# Substitutions in a minibinder against PilM

The target was the type IV pilus biogenesis protein PilM from Paraburkholderia fungorum.

Target sequence: MALFVFAMMSVALTLARHQASSSVPNVQVVNIASAAAQFLNYRSAVMAFMGANPTYTGTLSTSQLAPYNHGFSASFTSQYAAGNAISAISNGYEVTVYAALPVGTLETLLEQTGDDVSFGVSAGSTWTSKALEAGVVPTPQPLNTSLASAGDIVSVFESRN

Starting binder sequence: QSPEAFYYQVQLRNILKKIERRGVSALSELDREKIRMALANAGEDPEVRELLRQILAYIEAAA

Structure prediction before any mutation:
Amino acid sequence: MALFVFAMMSVALTLARHQASSSVPNVQVVNIASAAAQFLNYRSAVMAFMGANPTYTGTLSTSQLAPYNHGFSASFTSQYAAGNAISAISNGYEVTVYAALPVGTLETLLEQTGDDVSFGVSAGSTWTSKALEAGVVPTPQPLNTSLASAGDIVSVFESRN
Amino acid sequence: QSPEAFYYQVQLRNILKKIERRGVSALSELDREKIRMALANAGEDPEVRELLRQILAYIEAAA
């Protein structure tokens, strides 16, 4: 009786360890792909709002973005500390979209957008475009917001009047 | 400016920044598709057409 129960518990424990090991890389890959897709959809929602409201400045709530949401979850902003800022500049607006995304997500964003120059990393008061590095030391650019924490992935782009 | 023209303006401005910093050789196939889509669909928006003119001038000069 005791040897049989011990053998069954040992087999169950071995299978559980195998499942856990097998699932870790798949979960990280799914999380990166999901985070990238949601960030792109969040960015697209901000852009669509700006297209319909071209003089808006400030930040946009999830409820303001809801009419334009085609692929980010209700928990996206809380899960990734995600947000936006829209600032007036001399002849238009600068839009910053930011989030604390998992390691590896920036590379996925660049692959999916064809190295779009608007994507990069915040240093707090500045950001650096990954695609504009051109194989040399990147040039930091000012951020017109303090809302994007250092280390956040950002997309920074402009519209003109 | 229509929402569609706004979208193309932003996309083309980012493409032009890439060309100015890294040259035409840095354009991806996705960048080239975005240029083709803007040529086909952006209509008569003056900002979009000016961005297209500058981008195409760079491409022609590199040919």

All structures and outcomes here were computed, and none was measured in an experiment.

## Val10 to Trp, Arg22 to Met

Predicted binding was far weaker than for the baseline (the best design so far, initially the starting binder), and no reliable pose emerged. On the binder's first helix, Val10 had packed against target Met47 and Phe157, where tryptophan may have been too bulky. Methionine also could not replace Arg22's side-chain hydrogen bonding, modelled to the backbone of target Ala131.

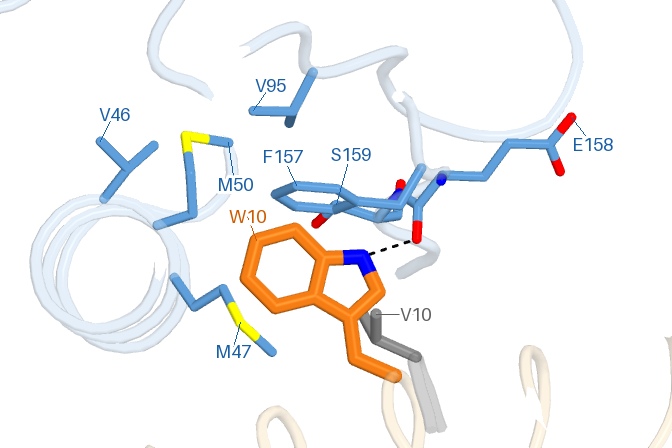
Val10 to Trp near target Met47 and Phe157, with the old side chain gray, the new one orange and target residues blue. Throughout, dashed lines are the polar contacts of just the one model drawn; some don't hold up in repeat predictions, and the text doesn't count them.

## Phe6 to Met, Gln9 to Ser, Arg13 to Lys, Leu30 to Met

This mutant was computed to be highly unfavorable and had no dependable pose. Phe6 had covered target Met47, Met50, Gly51 and Ser159, while Gln9 had hydrogen-bonded to the backbone of target Arg160. Flexible methionine and short serine may have served these sites poorly, though the other substitutions could have contributed.

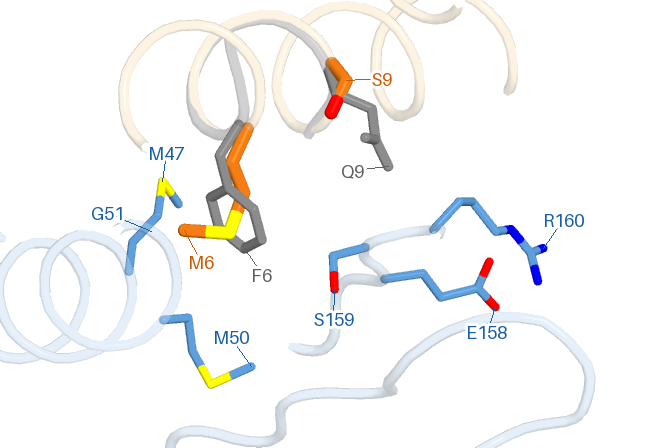
Phe6 to Met and Gln9 to Ser, overlaid on the baseline pose near target Met47, Met50 and Arg160.

## Gln11 to Tyr, Lys18 to Leu

Predicted binding became much weaker, with no trustworthy placement. Gln11 had only grazed the target, but Lys18 had hydrogen-bonded to the backbone of target Gly114 and Asp115. Leucine lacks lysine's amino group, a plausible cause of the loss.

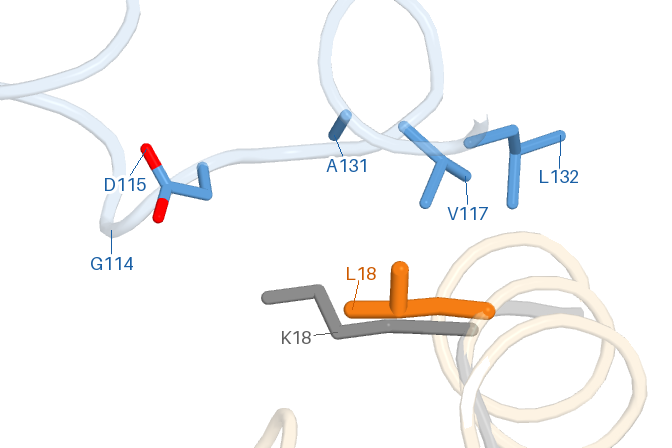
Lys18 to Leu, overlaid on the baseline pose near target Gly114, Asp115 and Val117.

## Phe6 to Asn, Arg13 to Asp

The pair was computed to be very unfavorable, leaving the pose uncertain. Aspartate removed the like-charge pairing of Arg13 with target Arg160, but also the long side chain that had packed there. Small, polar asparagine was probably a poor cover for the target's methionines.

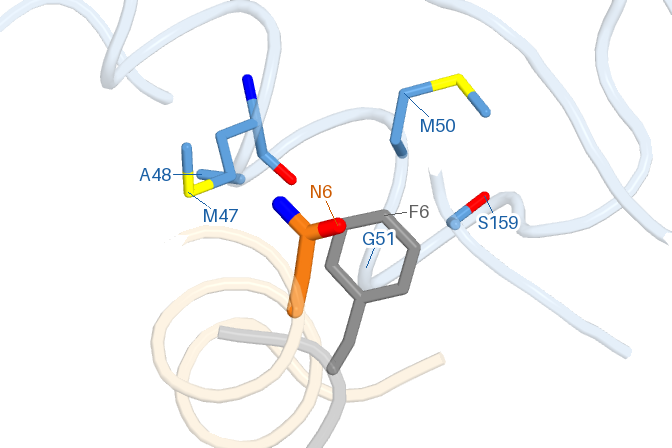
Phe6 to Asn, overlaid on the baseline pose near target Met47, Met50 and Gly51.

## Pro3 to Ile, Phe6 to Tyr, Lys18 to His, Arg21 to Glu

Far weaker binding was predicted, and no convincing complex formed. Histidine may have been too short for Lys18's hydrogen bonds, and glutamate could not donate Arg21's bond to the backbone of target Leu132. The other substitutions altered residues resting on target Gly51.

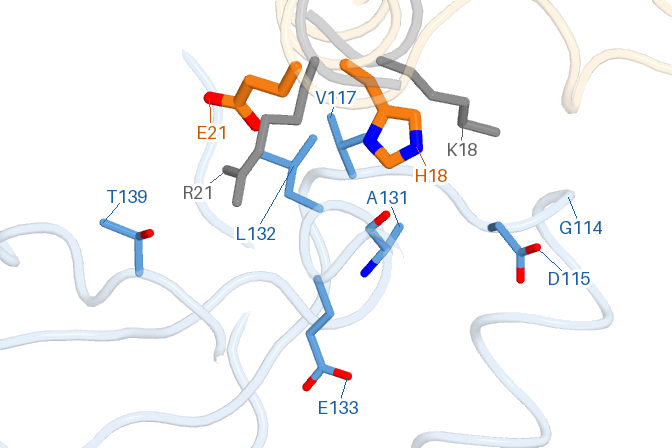
Lys18 to His and Arg21 to Glu, overlaid on the baseline pose near target Asp115 and Leu132.

## Gln1 to Met, Gln11 to Leu, Arg13 to Lys, Leu30 to Phe

Predicted binding fell sharply, without a reliable pose. Leu30, on the second helix, had lain against target Thr113 and Gly114, where a rigid ring might not fit. Lysine may also have packed less well than arginine against target Arg160.

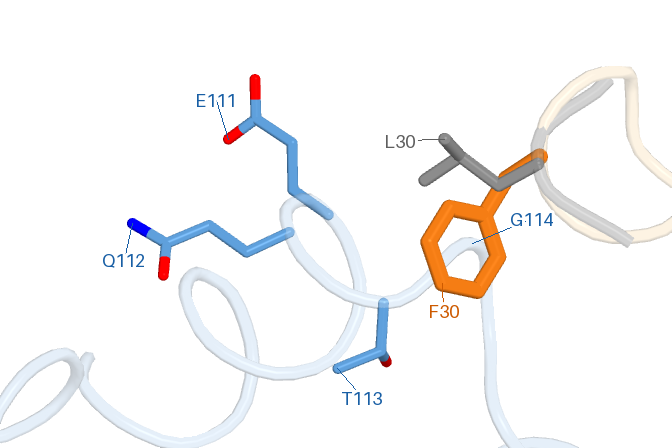
Leu30 to Phe, overlaid on the baseline pose near target Thr113 and Gly114.

## Phe6 to Glu, Lys18 to His, Arg21 to Lys, Asp31 to Ser

These substitutions were computed to be strongly unfavorable, and the binder's position was unresolved. Glutamate put a charge where Phe6 had met a largely nonpolar patch, and Lys18's amino group was again gone. Either could have sufficed.

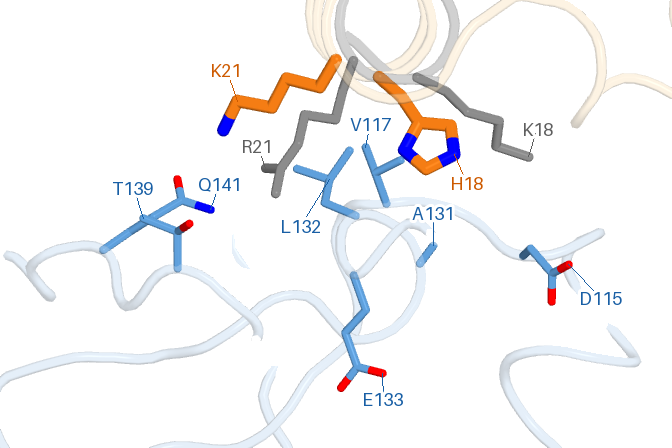
Lys18 to His and Arg21 to Lys, overlaid on the baseline pose near target Asp115 and Leu132.

## Gln11 to Glu, Ala38 to Gly

Predicted binding was stronger, and this mutant became the baseline. Where Gln11 had only brushed target Arg43 and Asp116, Glu11 formed a salt bridge with Arg43, apparently outweighing repulsion from Asp116. Binder Arg13 also gained a hydrogen bond to the backbone of target Glu158. Position 38 had no steady target contact, so the bridge was the likelier explanation, though it was not tested alone.

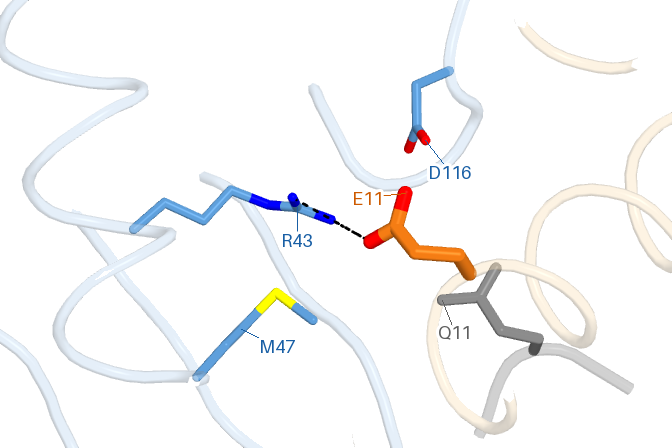
Gln11 to Glu near target Arg43, Met47 and Asp116.

## Pro3 to Val, Tyr7 to Pro, Glu11 to Tyr, Lys17 to Trp

The mutant was predicted to bind far more weakly and lacked a credible pose. Tyrosine removed the charge behind the new salt bridge. Proline replaced a ring that had packed on target Met47 and may have distorted the first helix.

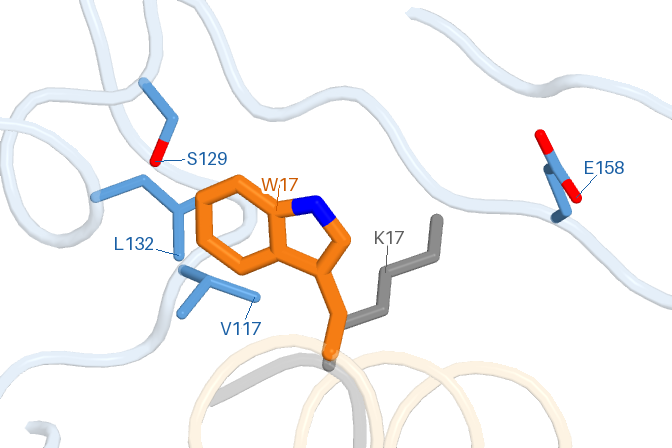
Lys17 to Trp, overlaid on the baseline pose near target Val117, Leu132 and Glu158.

## Phe6 to Tyr, Gln9 to Leu

This pair was computed to be very unfavorable. Tyr6 kept phenylalanine's contacts, but Leu9 lost the hydrogen bond to the backbone of target Arg160 and hardly reached the target. Binder Arg13's bond to target Glu158 also disappeared. The contacts pointed to position 9, without excluding a cost from tyrosine's hydroxyl.

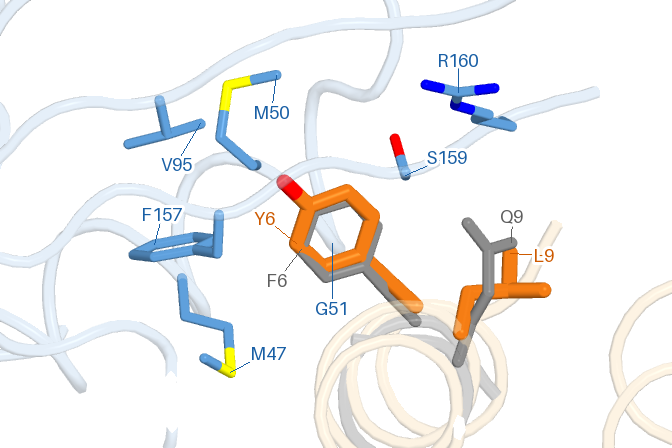
Phe6 to Tyr and Gln9 to Leu near target Met47, Met50, Ser159 and Arg160.

## Gln9 to Asn, Arg21 to His, Leu30 to Ile, Leu56 to Phe

Stronger binding was predicted, and all four substitutions were carried into the baseline. The shorter Asn9 kept the hydrogen bond to target Arg160, and binder Val10 gained packing on target Ser159, although Arg13 lost its bond to target Glu158. His21 and Ile30 preserved packing on target Leu132 and Thr113, while Phe56 made no steady target contact. A closer fit along the target's strand was possible, but no single substitution could be credited.

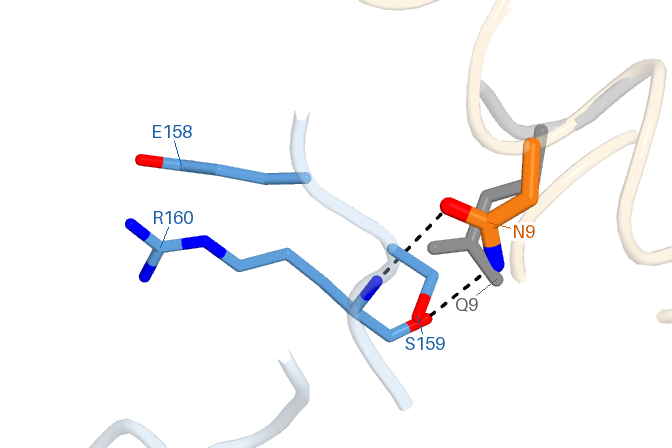
Gln9 to Asn near target Glu158, Ser159 and Arg160.

## Pro3 to Gly, Glu11 to Pro

Predicted binding was much weaker, and no pose could be trusted. Proline removed the carboxylate that had paired with target Arg43 and probably disrupted the helix. Glycine left no side chain to rest on target Gly51.

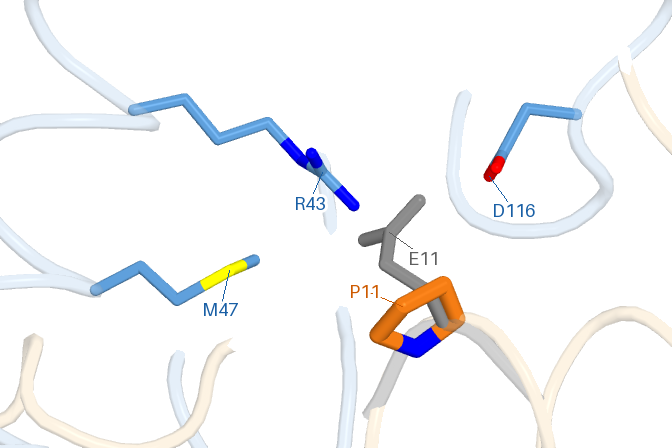
Glu11 to Pro, overlaid on the baseline pose near target Arg43 and Asp116.

## Asn9 to Gln, Glu11 to Met

The combination was computed to be unfavorable. Met11 traded the salt bridge for packing on target Met47, and Gln9, unlike in earlier baselines, held no steady contact. Binder Pro3 and Val10 lost packing while Asn14 gained a hydrogen bond to target Asp116, suggesting that the helix had shifted.

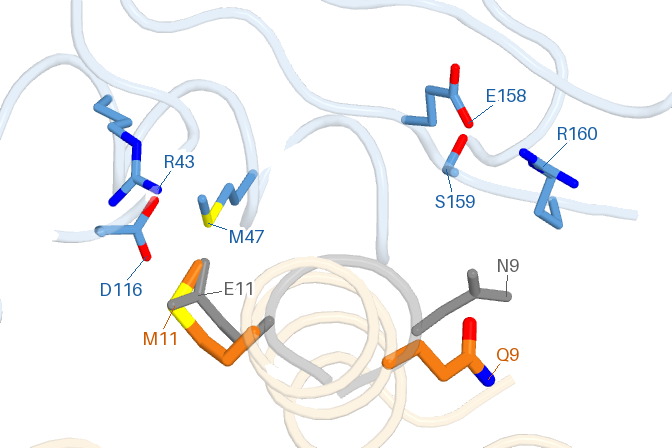
Glu11 to Met and Asn9 to Gln near target Arg43, Met47 and Arg160.

## Phe6 to Ile, Asn9 to Asp

Predicted binding was essentially unchanged, so the baseline stayed. Ile6 lost target Met47 but kept Met50, Gly51 and Ser159, and Asp9 retained asparagine's contacts. New packing of binder Arg13 on target Glu158 and Ile30 on target Gly114 may have offset the loss. An aromatic ring at position 6 was thus dispensable in this pairing.

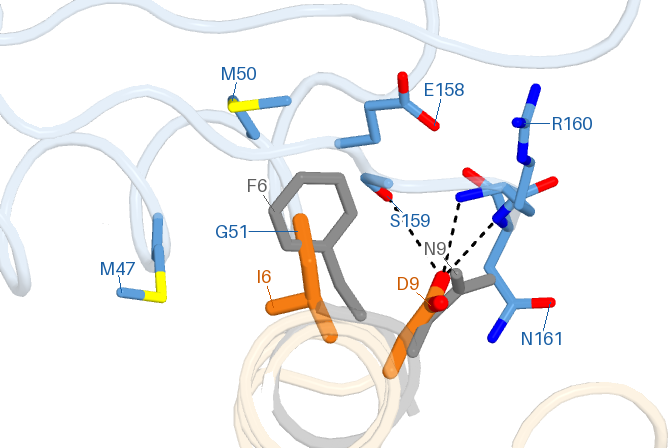
Phe6 to Ile and Asn9 to Asp near target Met50, Ser159 and Arg160.

## Phe6 to Glu, Val10 to Phe, Asn14 to Met, Arg22 to Lys

This mutant was computed to be highly unfavorable, with no reliable placement. A charge at position 6 and a large ring at position 10 probably both suited the surface around target Met47 poorly. Binder contacts with target Val117 and Ala131 were also at stake.

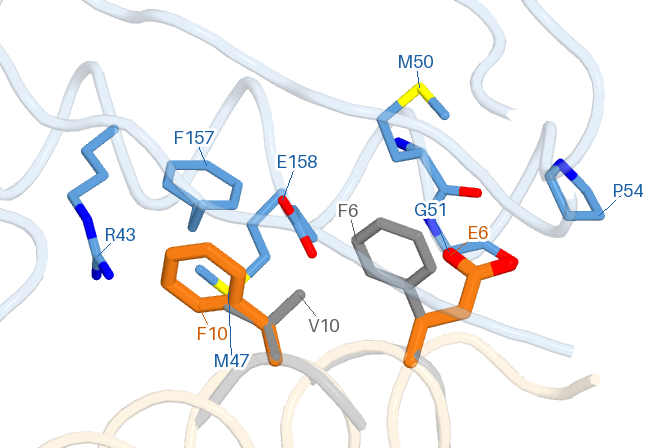
Val10 to Phe and Phe6 to Glu, overlaid on the baseline pose near target Met47, Met50 and Phe157.

## Pro3 to Asp, Phe6 to Leu, Asn9 to Gln, Glu47 to Gln

Predicted binding was weaker. Leu6 packed only on target Met47, Asp3 left target Gly51, and Gln9 lost the hydrogen bond to the backbone of target Arg160. Gln47, on the binder's third helix, bonded to that backbone instead, apparently without making up the difference.

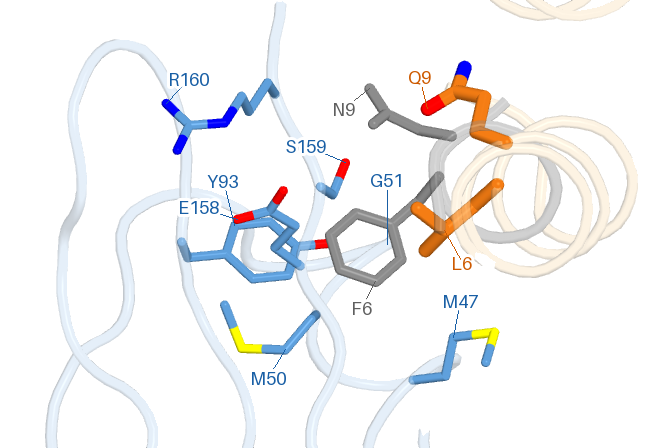
Phe6 to Leu and Asn9 to Gln near target Met47, Met50, Ser159 and Arg160.

## The final design

The best design carried Gln9 to Asn, Gln11 to Glu, Arg21 to His, Leu30 to Ile, Ala38 to Gly and Leu56 to Phe. It had a confidently modelled interface and stronger predicted binding than the starting binder.

Final sequence: QSPEAFYYNVELRNILKKIEHRGVSALSEIDREKIRMGLANAGEDPEVRELLRQIFAYIEAAA

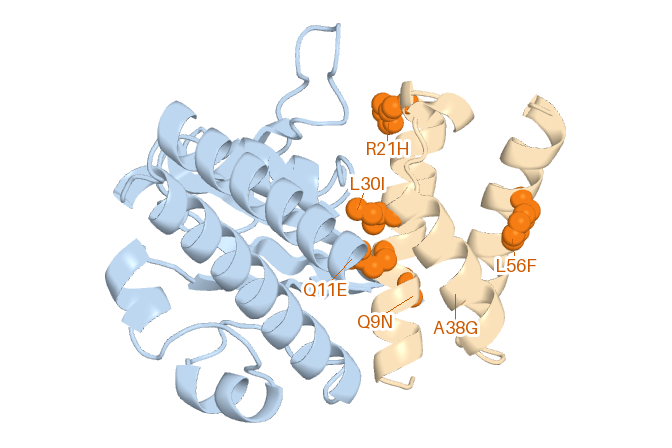
The final complex, with the target pale blue, the binder pale orange and side chains that differ from the start as orange spheres.

## What the predictions favored against PilM

The binder's first helix carried most of the interface. The predictions favored nonpolar packing around target Met47, Met50, Gly51 and Phe157, supplied by Pro3, Phe6, Tyr7 and a compact Val10. Isoleucine was tolerated at position 6 alongside Asp9.

The favored polar contacts were a short hydrogen-bonding side chain at position 9 for the backbone of target Arg160, glutamate at 11 for target Arg43, and lysine at 18 for the backbone of target Gly114 and Asp115. The best design also paired Arg22 with target Ala131 and Lys34 with target Asp116, and packed Arg13, His21 and Ile30 on target Arg160, Leu132 and Thr113.

The predictions disfavored mutants with polar or charged residues at position 6, large rings at 10, proline within the first helix, or replacements for Arg13, Lys18 or Arg22. Because every mutant combined substitutions, these preferences remained inferences.